# Side-chain choices for a nanobody against an ABM domain

A phenylalanine on a helix of the target, an ABM domain-containing protein from Actinomycetes, marks a site that mixes charged residues with nonpolar strands. The binder is a nanobody, and both chains are numbered sequentially rather than by an antibody scheme. All structures and binding effects here are computed predictions, not laboratory measurements.

Target sequence: MAEEIIVSGWMDYEPGDRHTMLAALVELGRRTREEEPGCLDYAMTADPTDERRIRVYEHWTSRQALDEHFATPHIKDFRTAVAGLTRVRVSLTAHTVAASHPMR

Starting nanobody: QLQLVESGGGLVQAGGSMRLSCAASGTTIGASRGWHRQAPGKQRELVARIIGSSTDYDDSVKGRFTISRDNTKNTVYLQMNSLKVEDTAVYYCAAIGMSLYMPGWELSYWGQGTQVTVSS

Predicted structure:
């Protein structure tokens, strides 16, 4: 059975670059959620405690779905849109989901 | 660090077939996988690349070579059919880390290369 993947972590940019990066990531996320049936969730948000930091959360139906995400036209468009920006640091982890249960 | 282990090279007659394998000893999530070759006196050039279900081939090998991926074994294969003397080269497997959200920060990992010699 294909196991779900959660990608989580953060990426740091120069503060001026963070705003530009977030705008591009919002558009990337829109296309990702709308066009990729393997995307269960895709969220990039500004960290309110660190002006350089973008928080990352992604949820995929399988490793194959995540691999296919990187081959999409919207990833190519995104890479072109942000080609001039500089990432300072990154910490991203892909987690294989063993079980999921709703919380109330 | 990611290490790549190649196997399957050797000597083959023209018209023959050969399968190269490249096992990775670490995560390849977020990396494209592929094969490059370097013929004597030539620059290293892309042969085949795979990311997700998308494949890309050099024109000289289209229809003869097939790249495939087995994520459960973390292994990429190059099936080479209808081999020609011109295919003689050192073949290198590669894993090129995709910066998920920043182009130009890819880490490149290469195998040591395996000789493929096609005799007439």
């Amino acid at each position: 059975m294909a196991e779900e993947i959660i990608v989580s972590g953060w990426m740091d940019y120069e503060p001026g670059d963070r705003h530009t990066m977030l705008a591009a990531l919002v558009e990337l996320g829109r296309r990702t959620r709308e066009e990729e049936p393997g995307c269960l969730d895709y969220a990039m948000t500004a960290d309110p405690t660190d002006e350089r930091r973008i928080r990352v959360y992604e949820h995929w139906t399988s490793r194959q779905a995540l691999d296919e995400h990187f081959a999409t036209p919207h990833i190519k468009d995104f890479r072109t849109a942000v080609a001039g920006l500089t990432r300072v640091r990154v910490s991203l982890t892909a987690h294989t989901v063993a079980a999921s249960h709703p919380m109330r | 660090q990611l290490q790549l282990v190649e196997s399957g090279g050797g000597l083959v007659q023209a018209g023959g077939s050969m399968r190269l394998s490249c096992a990775a000893s670490g995560t390849t999530i977020g990396a494209s996988r592929g094969w490059h070759r370097q013929a004597p006196g030539k620059q290293r050039e892309l042969v085949a690349r795979i990311i997700g279900s998308s494949t890309d081939y050099d024109d000289s090998v289209k229809g003869r070579f097939t790249i495939s991926r087995d994520n459960t074994k973390n292994t990429v294969y190059l099936q080479m059919n209808s081999l020609k003397v011109e295919d003689t080269a050192v073949y290198y497997c590669a894993a090129i880390g995709m910066s998920l959200y920043m182009p130009g920060w890819e880490l490149s990992y290469w195998g040591q290369g395996t000789q493929v010699t096609v005799s007439s």

Each design makes replacements in the parent sequence, meaning the best binder so far.

## Design 1

Problem: In the binder's CDR3, Ser99 hydrogen-bonds to target Arg79 and Arg87, while Met102 lies against target Tyr13, Met21 and Leu85 through Arg87. Would S99L+M102A be worth keeping?

Solution: Yes, predicted binding improves, and both carry forward. Leu99 only grazes the arginines and Ala102 retains just Arg87, but binder Tyr101 gains a hydrogen bond to target His69. A smaller residue at 102 may let the loop settle better.

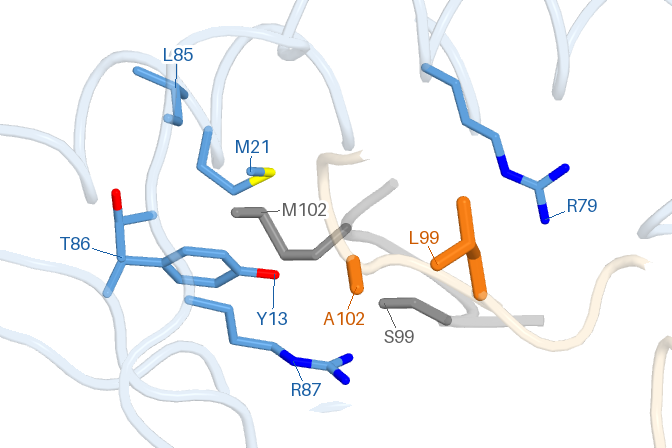
S99L+M102A near target Tyr13, Arg79 and Arg87, with old side chains gray, new ones orange and target residues blue. Dashes in these pictures mark polar contacts in a single prediction; a bond that most other predictions lack is treated as absent in the text.

## Design 2

Problem: Ala31 in CDR1 has no steady contact, and Pro103 in CDR3 rests on target Met21, Val82, Ala83, Leu85 and Thr86. How does A31Y+P103F stack up against the parent sequence?

Solution: Far behind in predicted binding, with no reliable placement on the target. Phenylalanine may be too bulky for proline's niche.

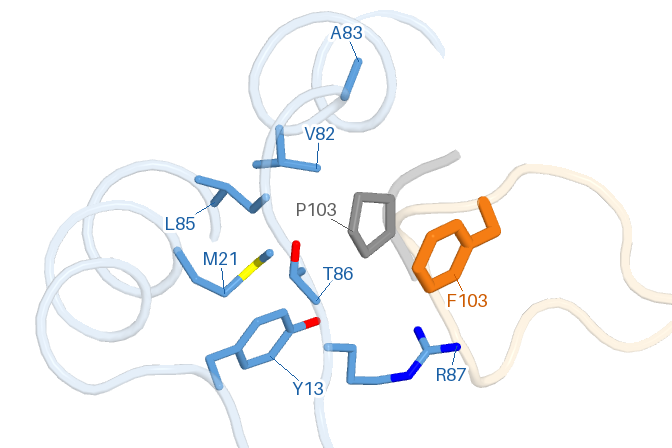
P103F beside target Met21, Val82 and Leu85.

## Design 3

Problem: Ile29 in CDR1 touches target Arg63 and Leu66. Binder Tyr101 fills a target pocket that includes Met11, Leu25 and Phe78, hydrogen-bonding there to Tyr42, Glu58 and His69. How does I29E+Y101W look?

Solution: Very poor; predicted binding deteriorates sharply and the pose is uncertain. Burying a charge at 29 or losing the tyrosine hydroxyl could each be responsible.

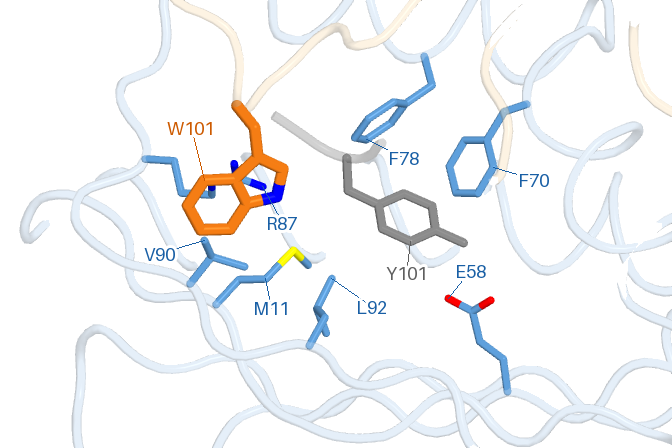
Y101W overlaid on the parent pose, near target Met11, Glu58 and Phe78.

## Design 4

Problem: Binder Tyr101 occupies that pocket, and Ala102 touches target Arg87. What consequence does Y101S+A102V have?

Solution: Modelled binding becomes weaker, and no dependable structure emerges. Serine is probably too short to reach the pocket's polar groups, though valine may contribute.

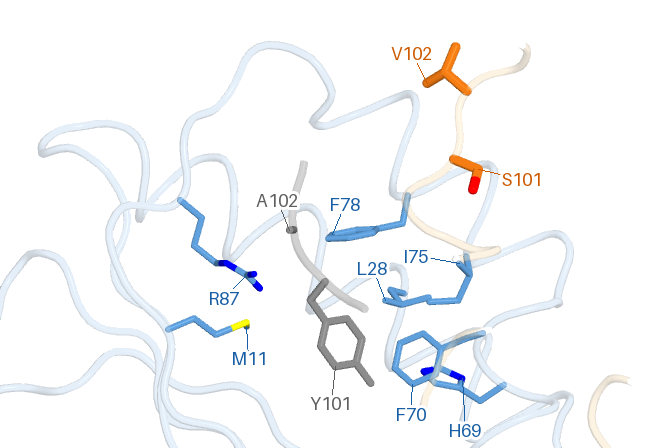
Y101S+A102V overlaid on the parent pose, near target His69, Phe78 and Arg87.

## Design 5

Problem: Ser53 in CDR2 hydrogen-bonds to target Gln64 and Glu68. Leu100 in CDR3 touches target Phe70 and bonds through its backbone to target Arg79. How does S53N+L100K change affinity?

Solution: It is expected to lower it. The new contacts are uncertain, but lysine puts charge on a nonpolar contact, and asparagine may disturb serine's bonds.

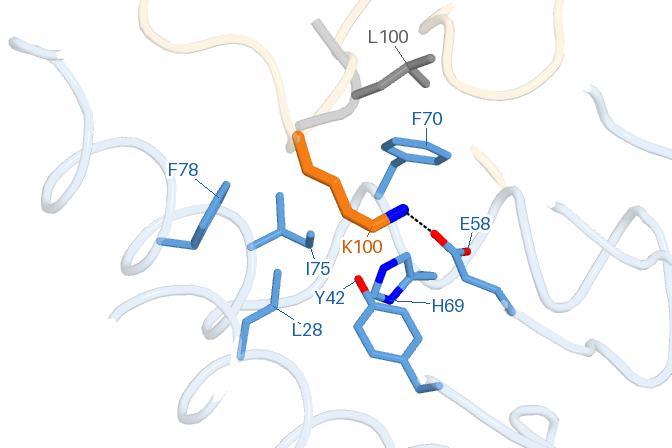
L100K near target Glu58, Phe70 and Ile75.

## Design 6

Problem: In CDR3, Ala102 meets target Arg87 and Gly104 skims target Ala83. Would A102L+G104A be worth adopting?

Solution: No, predicted binding declines, leaving the pose in doubt. Added bulk or lost glycine flexibility may strain the loop.

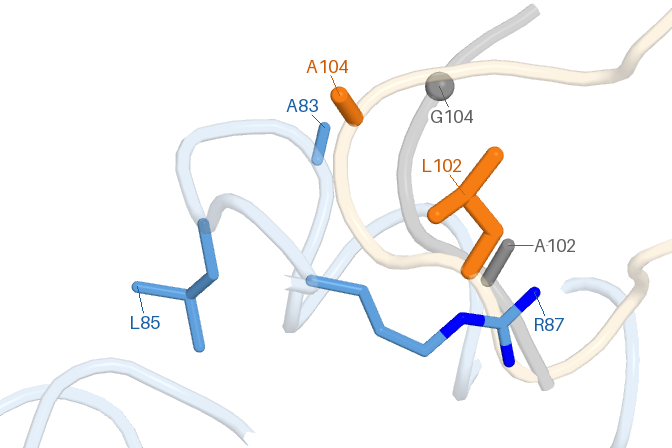
A102L+G104A beside target Ala83, Leu85 and Arg87.

## Design 7

Problem: Thr28 in CDR1 hydrogen-bonds to target Arg63, and binder Pro103 nestles by target Val82 and Leu85. How does T28I+P103M compare with the parent sequence?

Solution: It falls behind in predicted binding. Ile28 bonds to target Arg63 only through backbone, and Met103 reaches target Met11, Leu25 and Phe78 in a shifted pose. Binder Tyr101 loses Met11, suggesting competition for the pocket.

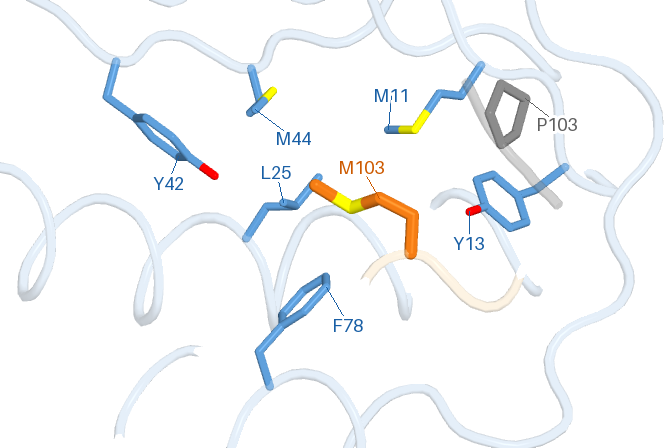
P103M near target Met11, Leu25 and Phe78, with the old binder overlaid on the new pose.

## Design 8

Problem: Gly30 in CDR1 makes a backbone hydrogen bond to target Asp67, and Gly52 in CDR2 brushes target Gln64, Asp67 and Glu68. How does G30M+G52Y look?

Solution: Poor; computed binding drops steeply, without a credible pose. These glycines probably allow a close approach to the helix that large side chains obstruct.

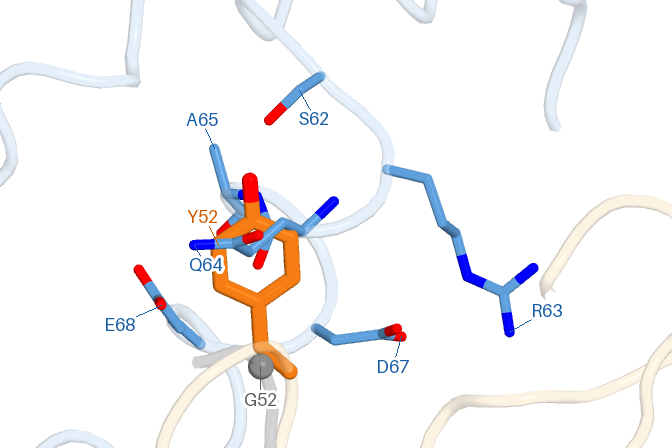
G52Y overlaid on the parent pose, near target Gln64, Asp67 and Glu68.

## Design 9

Problem: Binder Leu100 contacts target Phe70, next to the pocket-filling Tyr101. What does L100V+Y101H do to binding?

Solution: Predicted binding weakens. Val100 touches target Phe70, Ile75 and Arg79. His101 keeps hydrogen bonds to target Tyr42 and Glu58 but packs only against Met11, so the smaller ring may underfill the pocket.

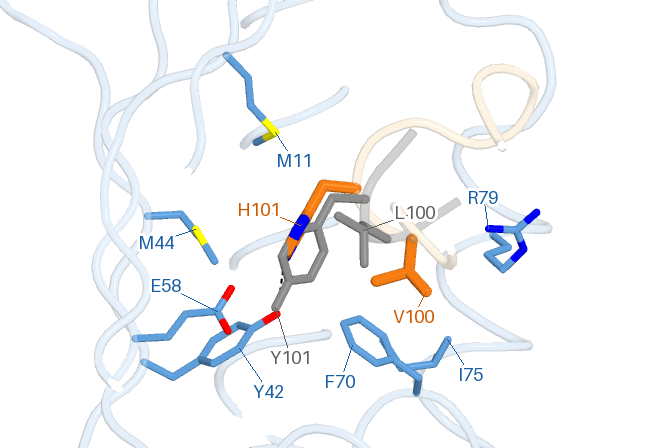
L100V+Y101H among target Met11, Tyr42, Glu58 and Phe70.

## Design 10

Problem: Gly97 in CDR3 grazes target Arg79, and binder Tyr101 counts target Glu58 among its partners. How does G97N+Y101R change affinity?

Solution: It is predicted to raise it, and both carry forward. Asn97 has no steady contact, while Arg101 forms a salt bridge with target Glu58 and lies against Phe70. The pose shifts, bringing binder Ile51 and Met98 onto that ring too. Either charge pairing or repacking could explain the gain.

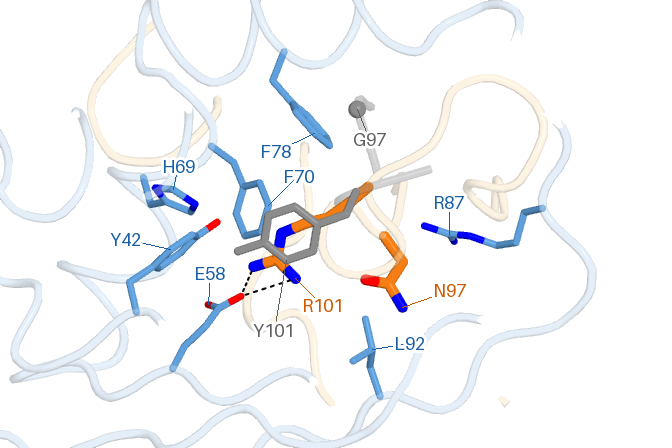
G97N+Y101R with target Tyr42, Glu58 and Phe70.

## Design 11

Problem: Binder Gly52 skims target Asp67 and Glu68, and Arg101 pairs with target Glu58. How does G52R+R101Q stack up against the parent sequence?

Solution: Far behind in modelled binding, with no trustworthy pose. Glutamine cannot form the salt bridge, and arginine may not fit at 52 despite the nearby acids.

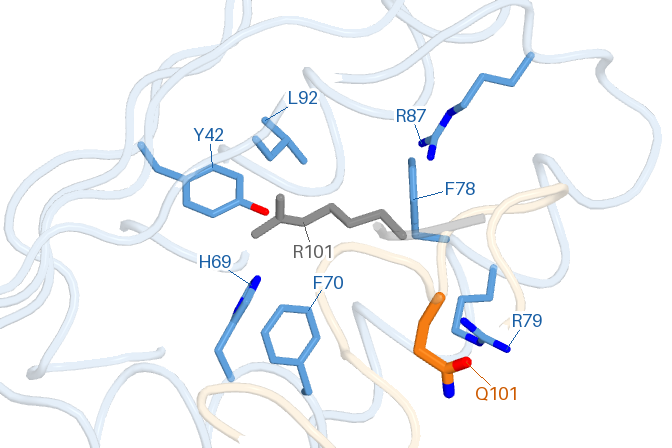
R101Q overlaid on the parent pose, near target Tyr42, His69 and Phe70.

## Design 12

Problem: In CDR3, Met98 leans on target Phe70, and Glu106 forms a salt bridge with target Arg79. How does M98I+E106Y look?

Solution: Very poor; predicted binding falls greatly and the contacts cannot be assigned. Tyrosine removes the charge pair, and branched isoleucine may fit the ring less well than flexible methionine.

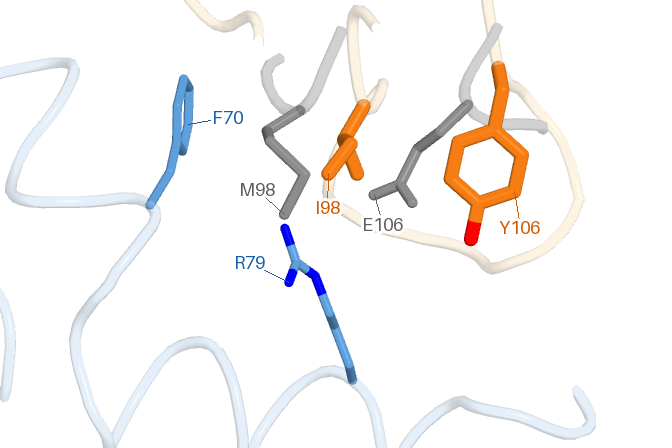
M98I+E106Y beside target Phe70 and Arg79.

## Design 13

Problem: Binder Ile29 touches target Arg63 and Leu66, while Gly52 lies by target Asp67 and Glu68. What consequence does I29V+G52K have?

Solution: Computed binding becomes much weaker, with no settled pose. Crowding at 52 is again plausible, although no design changes that position alone.

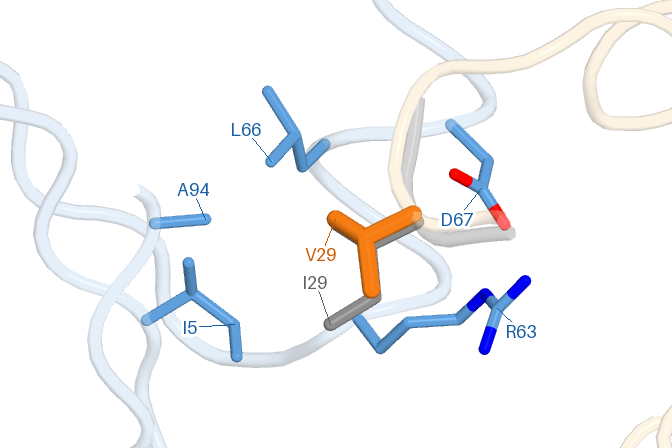
I29V overlaid on the parent pose, near target Arg63, Leu66 and Ala94.

## Design 14

Problem: Binder Ala31 brushes target Asp67, and Trp105 in CDR3 rests on target Arg87 and Val90. How does A31Y+W105H change affinity?

Solution: Predicted affinity rises greatly, and both carry forward. Tyr31 still only brushes Asp67, and His105 has no steady partner. Binder Pro103 gains target Ala83, while Arg101 loses its salt bridge and its contact with target Phe70. These contacts do not explain the gain. Tyr31 being acceptable here does suggest that P103F was the difficulty in Design 2.

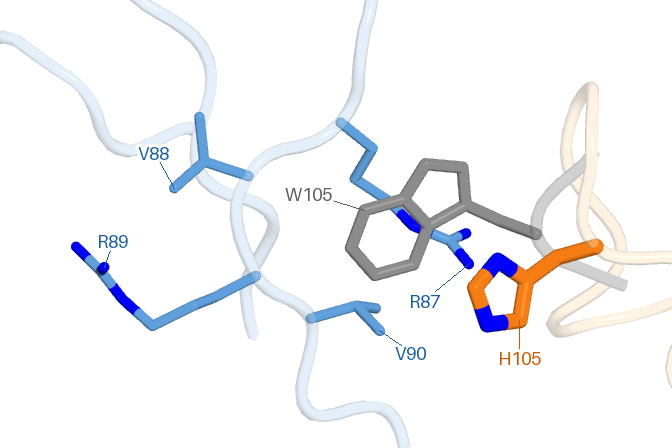
W105H beside target Arg87 and Val90.

## Design 15

Problem: Ile51 in CDR2 covers target Asp67, Phe70 and Ala71, and binder Ala102 grazes target Arg87. Would I51V+A102V be worth keeping?

Solution: No, predicted binding declines. Val102 touches target Arg87 and Val90, but binder Val51 and Gly30 both lose target Asp67. A looser hold on the helix may outweigh the added packing.

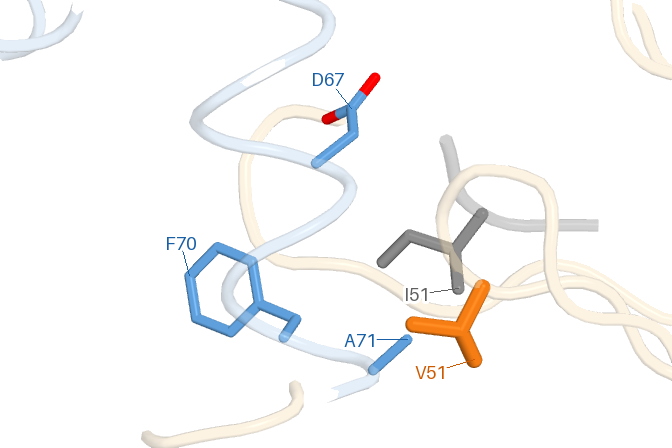
I51V against target Asp67, Phe70 and Ala71.

## Design 16

Problem: Binder Leu99 now touches target Val7, Phe70 and Leu92. Binder Leu100 meets target Val90 and Leu92, with a backbone bond to Arg87. How does L99I+L100F compare with the parent sequence?

Solution: It trails in predicted binding. Ile99 keeps only Phe70, and Phe100 retains the packing without the backbone bond. Leucine's shape seems better suited to these strands.

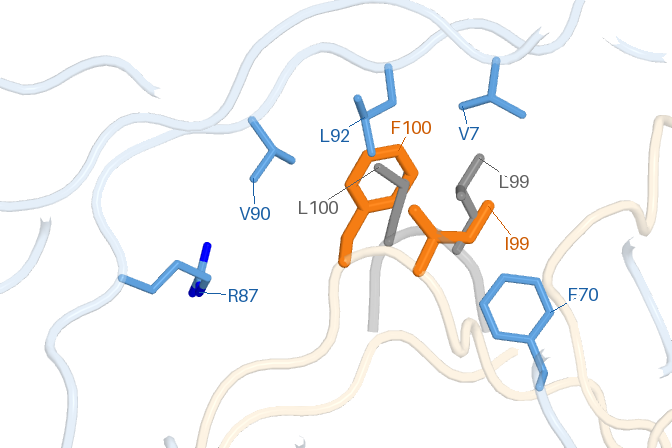
L99I+L100F against target Val7, Phe70, Val90 and Leu92.

## Design 17

Problem: Binder Ser53 hydrogen-bonds to target Glu68, and Leu99 spans target Val7, Phe70 and Leu92. How does S53Y+L99N look?

Solution: Poor; predicted binding deteriorates sharply. The pose shifts, with Tyr53 lying on target Gln64 instead of bonding to Glu68. Asn99 keeps target Phe70 and adds a backbone bond to Arg87 but leaves Val7 and Leu92. Both losses probably matter.

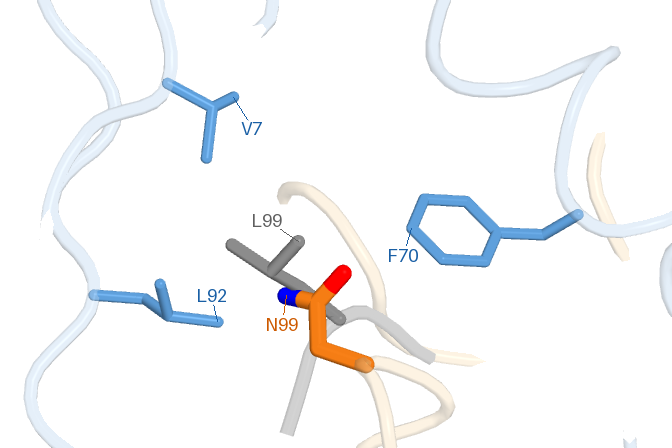
L99N near target Val7, Phe70 and Leu92.

## What the target wants

The best design carries A31Y+G97N+S99L+Y101R+M102A+W105H. It has a confidently modelled interface and is predicted to bind far better than the start.

Final sequence: QLQLVESGGGLVQAGGSMRLSCAASGTTIGYSRGWHRQAPGKQRELVARIIGSSTDYDDSVKGRFTISRDNTKNTVYLQMNSLKVEDTAVYYCAAINMLLRAPGHELSYWGQGTQVTVSS

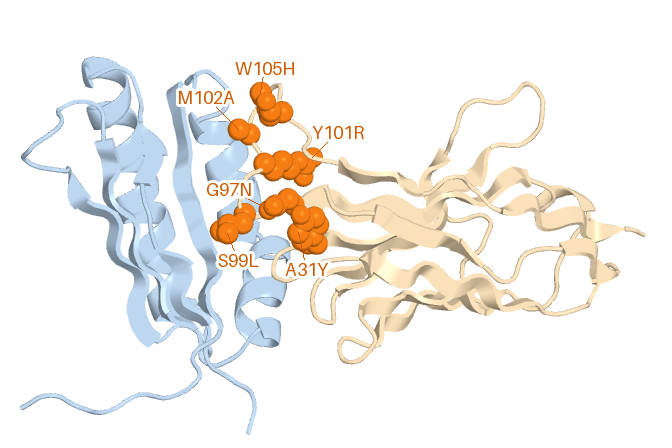
The final complex, with the target pale blue, the binder pale orange and side chains that differ from the start as orange spheres.

The predictions favor nonpolar side chains around target Phe70, supplied by binder Ile51, Met98 and Leu99, with Leu100 extending onto target Val90 and Leu92. Along the helix they favor small hydrogen-bonding residues: binder Thr28, Gly30 and Ser53 meet target Arg63, Asp67 and Glu68, respectively, while binder Ile29 rests on Arg63.

They also favor binder Arg101, Ala102 and Pro103, and Tyr31 together with His105, although Arg101 ends with only a backbone bond to target Arg79. Because replacements come in pairs, individual contributions remain inferences. On that basis, the predictions argue against bulk at binder positions 30, 52, 53, 102 and 103, and against polar or differently branched substitutes for the leucines at 99 and 100.